# Changing an antibody against an AlpA family phage regulatory protein

A tryptophan on one helix of the target, an AlpA family phage regulatory protein, is touched by both chains of the starting antibody Fv. All structures and binding effects described here come from computation, and none has been measured.

Target sequence: MNRNYVINERERRAITGISRSTWHRWEKAGLVPRRIQLGPRRVAWYLADINDWLEERARDTDPLTT

Starting antibody: VH: QVHLVQSGAEVKKPGASVKVSCKASGYTFTKRYIHWVRQAPGQRLEWMGWIEPKSGDTRYSQKFQDRVTITRDTSASTAYMELSSLRSEDTAVYYCALGGKELKRPGFIIWGQGTMVTVSS VL: DIVMTQSPDSLAVSLGERATINCKSSQNLLDSDVKKSMLAWYQQKPGQPPKLLFYWASSRESGVPDRFSGSGSGTDFTLTISSLQAEDVAVYYCHQLYDQPSTFGGGTKVEIK

Here is the predicted structure of the unmutated complex.
Amino acid sequence: MNRNYVINERERRAITGISRSTWHRWEKAGLVPRRIQLGPRRVAWYLADINDWLEERARDTDPLTT
Amino acid sequence: QVHLVQSGAEVKKPGASVKVSCKASGYTFTKRYIHWVRQAPGQRLEWMGWIEPKSGDTRYSQKFQDRVTITRDTSASTAYMELSSLRSEDTAVYYCALGGKELKRPGFIIWGQGTMVTVSS
Amino acid sequence: DIVMTQSPDSLAVSLGERATINCKSSQNLLDSDVKKSMLAWYQQKPGQPPKLLFYWASSRESGVPDRFSGSGSGTDFTLTISSLQAEDVAVYYCHQLYDQPSTFGGGTKVEIK
């Protein structure tokens, strides 16, 4: 996949299954891939970042260990 | 192993600035947000802000918005927190910590050893 | 900001006895998409950084002894040490990650009676 391919809010929600309000709250908390601002009222996400996040979430173990 | 190693203790006068470093190792530096949290003596922990190392984007607690700057140097795998216009109440231990993007374990999993900053006249 | 209130401020417990630490949030921490409360517990010993014990209120971090348990949901949460050991002397903090800024409780100091 081209790592510069972007998706909109509708596509992001369709892929992740997470509501707009929850995703926004998680973004502010630094818990999910952040939006990129394409214009004053236009936001997007890199599809590669969303896919990377989904893969990390599916793993049996967290790579951050002591 | 994943480690966060912070710079040494600092003694500052009121009105000065302090810049604390946090060197990361054992993981891909750009994949995880770095948070800064402080703790005044005998007080609760207080979140100050985070940085996304890949982009350099930051978010700050409103309390610190006007005085804190969080930066990073990806080539050195190091984050920095600078607090300006120091007051005596800024005397605290300052920590960097790792939280993640994946929400599997929401919490601060890896912590630096802490940096004591003492502000006295 | 979400206010986190811990009780008691300090607790003296005999070795082998149960220690119970309570945490209340000013807002519901239940995440509607994940169906789990965004609350963490930390142990902090003098001169050390906090150590994560629980996330999602009741999910145990690797290496945390079985005598520790986390429970509760929504606004009321409990950390329990079923049989206190000498190494459990520390200050315990709850931490909400539901909304920015994330906030911590005031701490509960656990000591041996």

That tryptophan is W26. Numbering runs sequentially along each chain. Changed residues belong to the antibody, and their contact partners to the target. Each candidate is built on and compared with the current lead, initially the starting design.

## Heavy-chain I109L, light-chain Y98A+D99N

Q: Heavy-chain I109 grazes D62 and L64. Light-chain Y98 and D99 lie against R25, with Y98 also forming a backbone hydrogen bond. What happens when all three change?

A: The candidate ranks worse. No reliable pose emerges, so the cause is unclear.

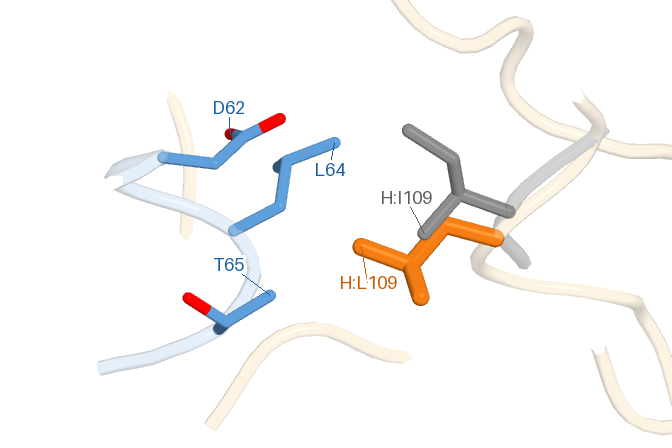
Heavy-chain I109L near target D62, L64 and T65, with the old side chain gray, the new one orange and target residues blue. In every panel, a dashed line is a polar contact in that particular model; some don't hold up in repeat predictions, and the text doesn't count them.

## Heavy-chain Y33S+I109L

Q: Y33 rests on target G30, and I109 brushes D62 and L64. How do serine and leucine compare?

A: The ranking is about level, and the lead stays. Serine hardly reaches G30, while leucine packs against L64 and T65, possibly compensating.

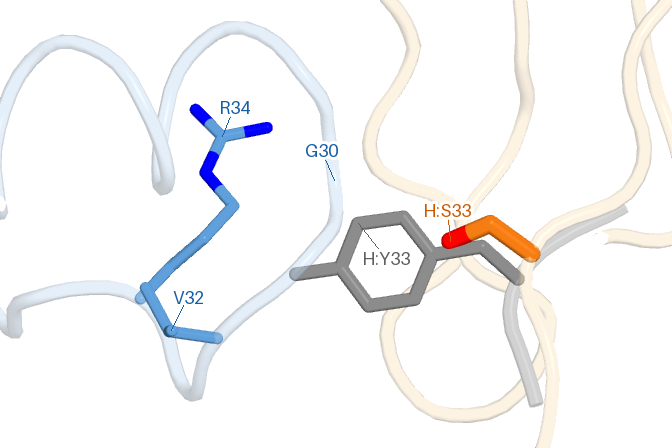
Heavy-chain Y33S beside target G30, V32 and R34.

## Heavy-chain Y33F+K104E

Q: Y33 covers G30, while K104 lies along R57 and hydrogen-bonds to the R59 backbone. What follows from removing a hydroxyl and reversing a charge?

A: A predicted loss, with no trustworthy pose. Glutamate near the acidic target E56 may be unfavorable, but neither change is isolated.

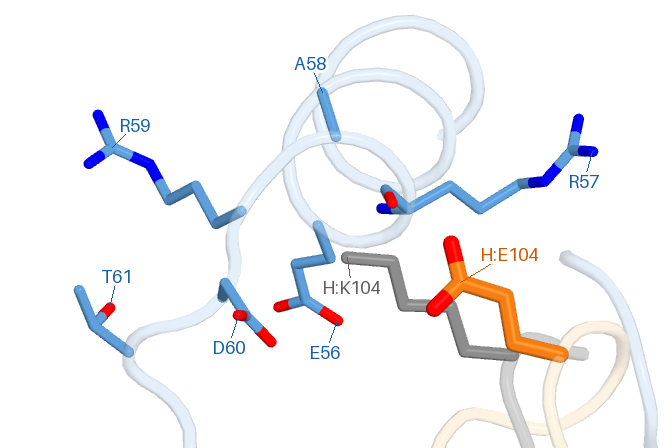
Heavy-chain K104E beside the target stretch from E56 to T61.

## Heavy-chain R32H+E102F

Q: R32 forms a salt bridge with E56 and touches L64. E102 sits against W53, R57 and the like-charged E56. What do two rings do here?

A: This is a predicted gain and becomes the current lead. H32 keeps L64 but loses the bridge. F102 packs on W53 and E56, and heavy-chain K104 adds hydrogen bonds to the E56 and T61 backbones. Replacing a repelled acid with an aromatic ring plausibly helps, though the changes share the credit.

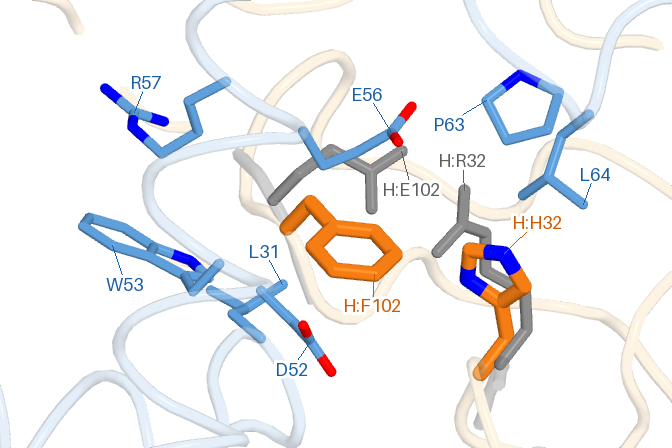
Heavy-chain R32H+E102F with target residues including W53, E56 and L64.

## Heavy-chain Y33R

Q: Y33 now touches G30 and R34 and hydrogen-bonds to the V32 backbone. Can arginine stand in?

A: The candidate is expected to be a weaker binder. Arginine bonds only to the G30 backbone, and heavy-chain W50 loses K28 and R34. A positive charge near target R34 may unsettle this patch.

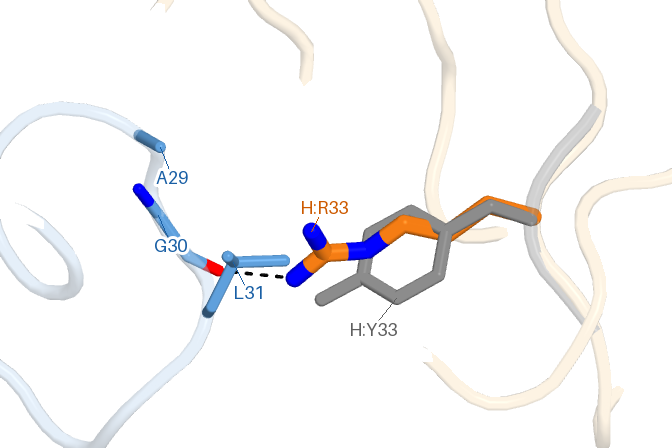
Heavy-chain Y33R near target A29, G30 and L31, with the old binder overlaid on the new pose.

## Light-chain Q100F

Q: Q100 lies against target K28. What does phenylalanine do there?

A: It ranks better and joins the lead. F100 still touches K28, and heavy-chain K104 gains a salt bridge with E56. The ring probably suits the hydrocarbon stem of the lysine.

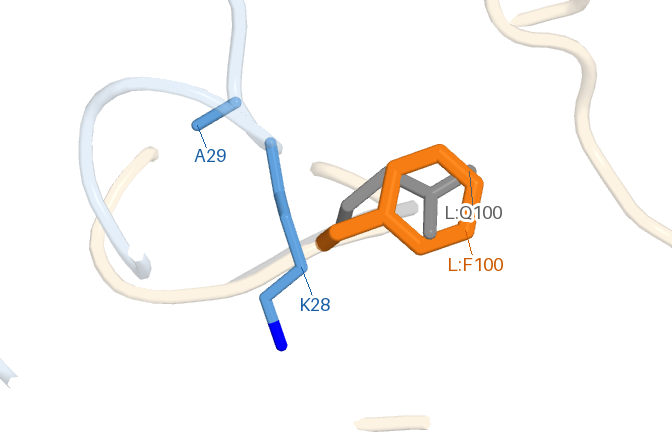
Light-chain Q100F beside target K28 and A29.

## Heavy-chain K31R+R105K+I109Y

Q: K31 has no lasting contact. R105 pairs with D62 and bonds to the L64 backbone, and I109 touches L64. How does this trio fare?

A: A stronger binder is expected, and all three changes carry forward. R31 forms salt bridges with D52 and E56 and bonds to the T66 backbone. K105 keeps D62 and touches P63, while Y109 stays on L64. Arginine reaching the acidic pair is a plausible but unisolated cause.

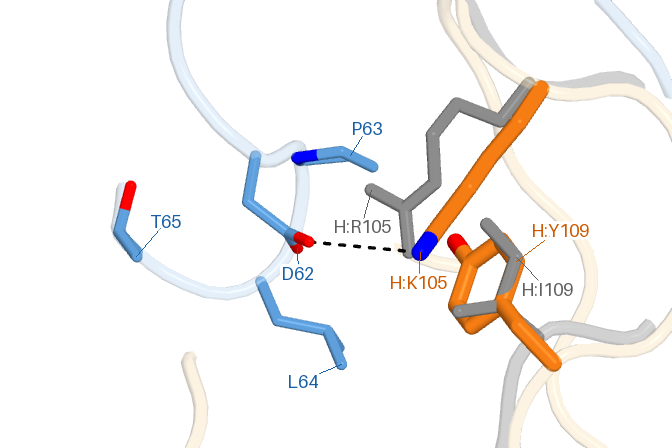
Heavy-chain R105K+I109Y beside target D62, P63, L64 and T65.

## Heavy-chain L98R+K101N, light-chain Y98F

Q: Heavy-chain L98 skims L64, and K101 skims L31, V32, P33 and W53. Light-chain Y98 holds R25. What happens on replacing them?

A: The result is a large predicted loss. N101 engages W53 and E56 and F98 keeps R25, but R98 finds no steady partner. The pose moves, and heavy-chain V2 and Y27 leave L64, perhaps because a charge suits that nonpolar patch poorly.

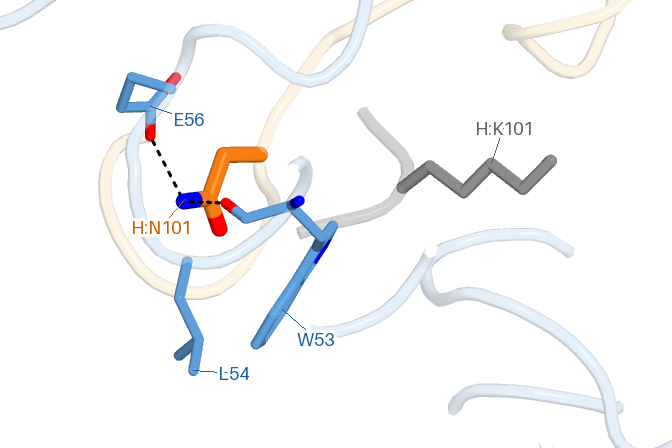
Heavy-chain K101N near target W53, L54 and E56, with the old binder overlaid on the new pose.

## Heavy-chain L103M, light-chain Y98W

Q: L103 nestles against W26, L31 and V32, and Y98 against R25. Do similar side chains make a difference?

A: Little change is predicted, so the lead stands. M103 keeps W26 and L31 and trades V32 for W53, while W98 keeps R25. Preserving their chemical character likely explains the tolerance.

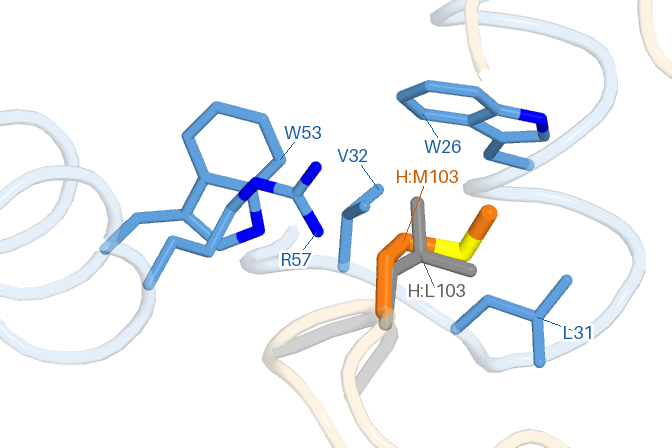
Heavy-chain L103M among target W26, L31, V32, W53 and R57.

## Heavy-chain Y33I+K101D

Q: Y33 spans G30, L31 and R34 and bonds to the V32 backbone, while K101 only brushes the target. What do isoleucine and aspartate bring?

A: The candidate ranks far worse. D101 pairs with R57, but I33 retains only G30, the pose shifts, and heavy-chain R31 loses D52. The new bridge apparently cannot offset the disruption.

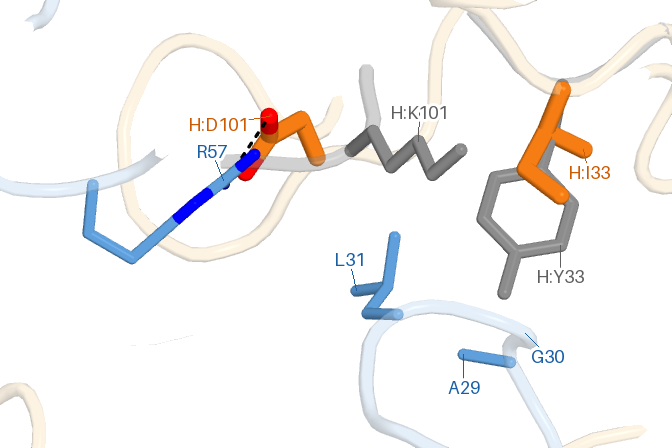
Heavy-chain Y33I+K101D near target G30, L31 and R57, with the old binder overlaid on the new pose.

## Heavy-chain H32Y+F102L+K104H

Q: H32 touches P63 and L64, and F102 covers D52, W53 and E56. K104 pairs with E56 and bonds to nearby backbone. How do the replacements compare?

A: A much weaker binder is expected. Y32 bonds to E56 but leaves P63, L102 moves to W26 and L31, and H104 loses the salt bridge. Heavy-chain L103 gives up L31 and V32, suggesting a rearranged loop.

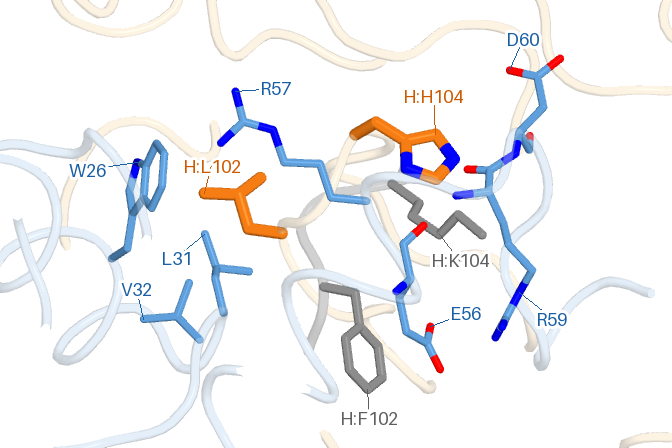
Heavy-chain F102L+K104H with target residues including W26, L31, E56 and R57.

## Heavy-chain Y33F+Y109M, light-chain Y98D

Q: Y33 bonds to the V32 backbone, Y109 touches L64, and Y98 lies on R25. What happens without these tyrosines?

A: The predicted loss is large. D98 gains a salt bridge with R25 and M109 keeps L64, but F33 loses L31 and the V32 bond. Lost aromatic packing and the missing hydroxyl may both contribute.

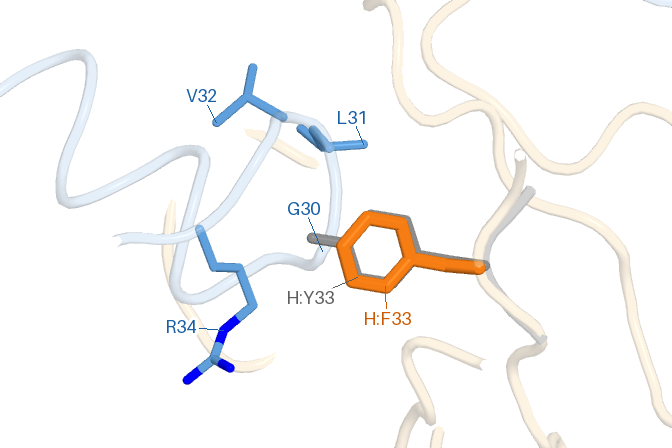
Heavy-chain Y33F beside target G30, L31, V32 and R34.

## Heavy-chain R31H, light-chain Y98F

Q: R31 pairs with D52 and E56, and Y98 rests on R25. Can histidine and phenylalanine take over?

A: This candidate ranks worse. F98 preserves its contacts, whereas H31 holds none steadily. Histidine, shorter and mostly neutral, is the likelier cause.

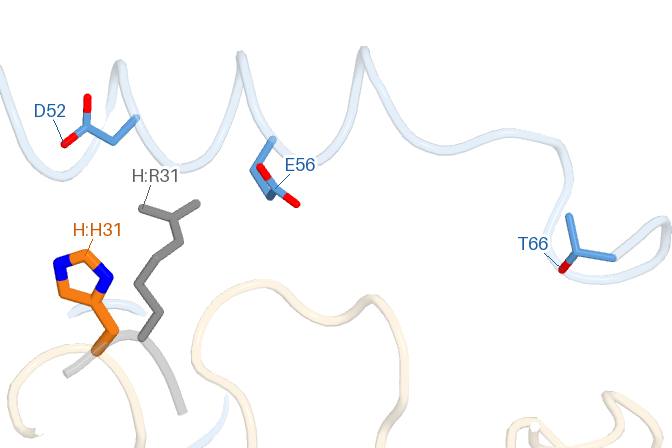
Heavy-chain R31H near target D52, E56 and T66.

## Heavy-chain L103V+K105F

Q: L103 contacts W26, L31 and V32, while K105 pairs with D62. What do valine and phenylalanine do?

A: They bring a large predicted loss. V103 merely grazes E56, and F105 turns up against L31 instead of D62. Valine may be too short, and phenylalanine cannot form the salt bridge.

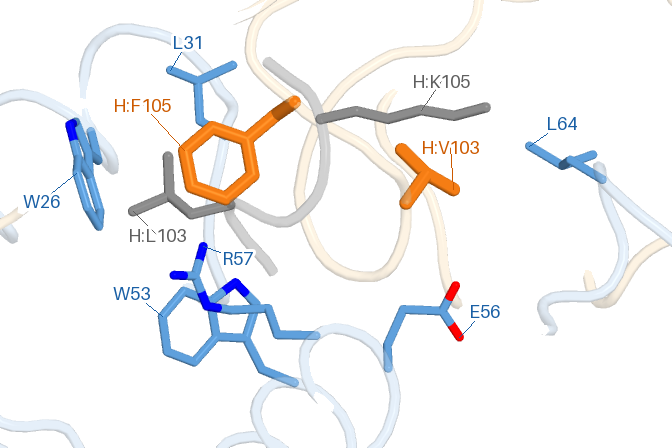
Heavy-chain L103V+K105F near target W26, L31 and E56, with the old binder overlaid on the new pose.

## Heavy-chain K101R

Q: K101 lightly touches L31, V32, P33 and W53. What if another positive residue replaces it?

A: The candidate ranks far worse. R101 gains a salt bridge with D49, but heavy-chain H32 loses P63, L103 loses V32 and K104 loses T61. Accommodating arginine seems to disturb its neighbors.

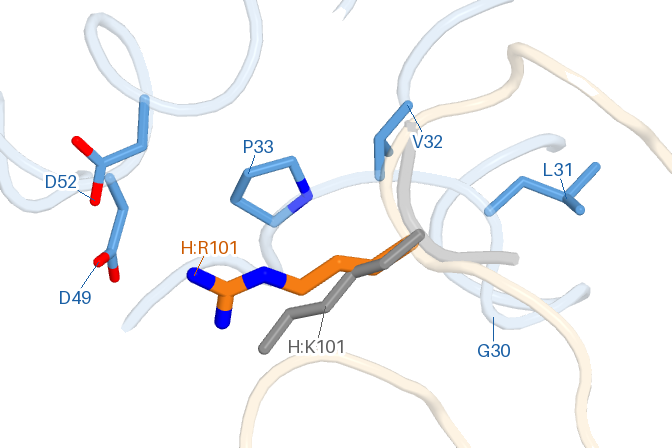
Heavy-chain K101R near target G30 to P33, D49 and D52.

## Heavy-chain W50Y+L103N, light-chain Y98F

Q: W50 covers K28, A29, G30 and R34. L103 lies on W26, L31 and V32, and Y98 on R25. How do the substitutes fare?

A: Weaker binding is expected. Y50 adds hydrogen bonds to E27 and R34, and F98 keeps R25, but N103 packs only on W26. The new polar contacts may not repay the lost nonpolar ones.

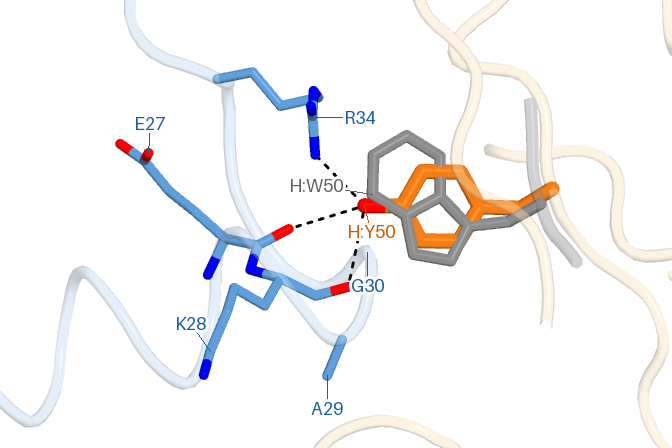
Heavy-chain W50Y beside target E27 to G30 and R34.

## Heavy-chain L98I+F102Q+L103D

Q: L98 grazes L64, F102 rests on W53, and L103 on W26 and L31. What follows when the latter two turn polar and L98 becomes isoleucine?

A: A large loss is predicted, without a dependable pose. Polar side chains probably suit this hydrophobic surface badly, though no contacts are available to confirm it.

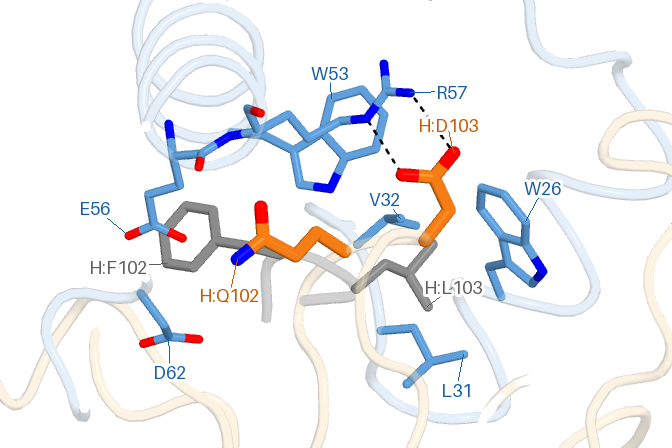
Heavy-chain F102Q+L103D with target residues including W26, L31 and W53.

## Heavy-chain K101I, light-chain Y98F

Q: K101 brushes V32 and P33, among others, and Y98 touches R25. Do more hydrophobic residues help?

A: The candidate ranks worse. I101 packs on V32 and P33 and F98 keeps R25, but heavy-chain R31 and F102 both lose D52. The local gain may cost contacts elsewhere.

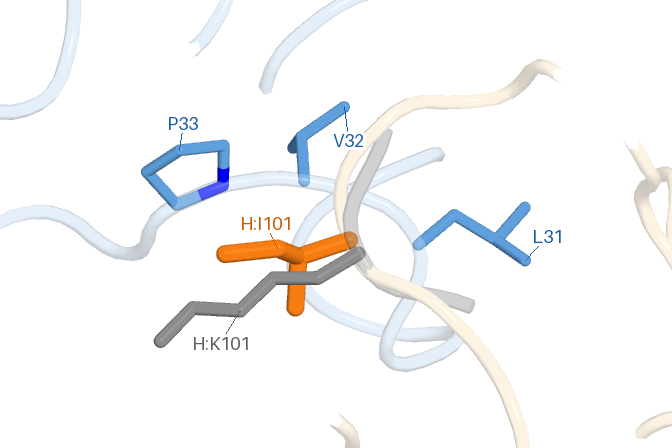
Heavy-chain K101I beside target L31, V32 and P33.

## Heavy-chain K31R+R32H+E102F+R105K+I109Y, light-chain Q100F

The best design carries these changes. It ranks far better than the start, and its interface is predicted with confidence.

Final antibody: VH: QVHLVQSGAEVKKPGASVKVSCKASGYTFTRHYIHWVRQAPGQRLEWMGWIEPKSGDTRYSQKFQDRVTITRDTSASTAYMELSSLRSEDTAVYYCALGGKFLKKPGFYIWGQGTMVTVSS VL: DIVMTQSPDSLAVSLGERATINCKSSQNLLDSDVKKSMLAWYQQKPGQPPKLLFYWASSRESGVPDRFSGSGSGTDFTLTISSLQAEDVAVYYCHQLYDFPSTFGGGTKVEIK

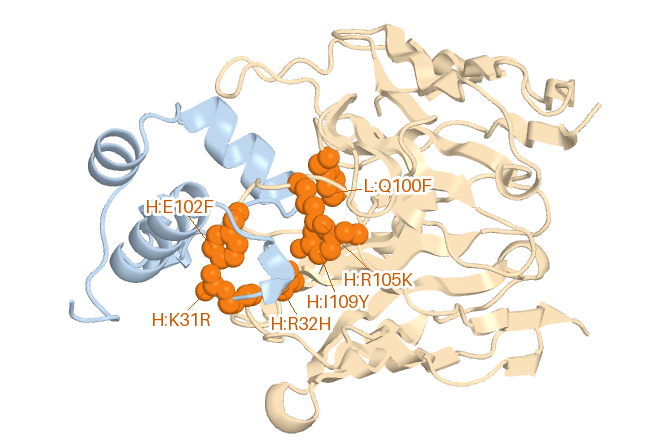
The final complex, with the target pale blue, the binder pale orange and changed side chains as orange spheres.

So what does this target want? The predictions favor hydrophobic residues at the center: an aromatic at heavy-chain 102 against W53, and leucine or perhaps methionine at 103 against W26 and L31. Long positive side chains at heavy-chain 31, 104 and 105 meet the acidic D52, E56 and D62.

Around these, they favor rings: heavy-chain Y33 and W50 over the G30 loop, H32 and Y109 by L64, light-chain F100 on K28, and tyrosine or perhaps tryptophan at light-chain 98 on R25. Light-chain D31 and D33, never varied, contact W26.

The predictions disfavor arginine at heavy-chain 33 and, from combined changes only, short or polar residues at 103 and loss of the positive charges. Heavy-chain K101 is best left alone despite its faint contacts, since every candidate replacing it ranks worse, even with a new salt bridge.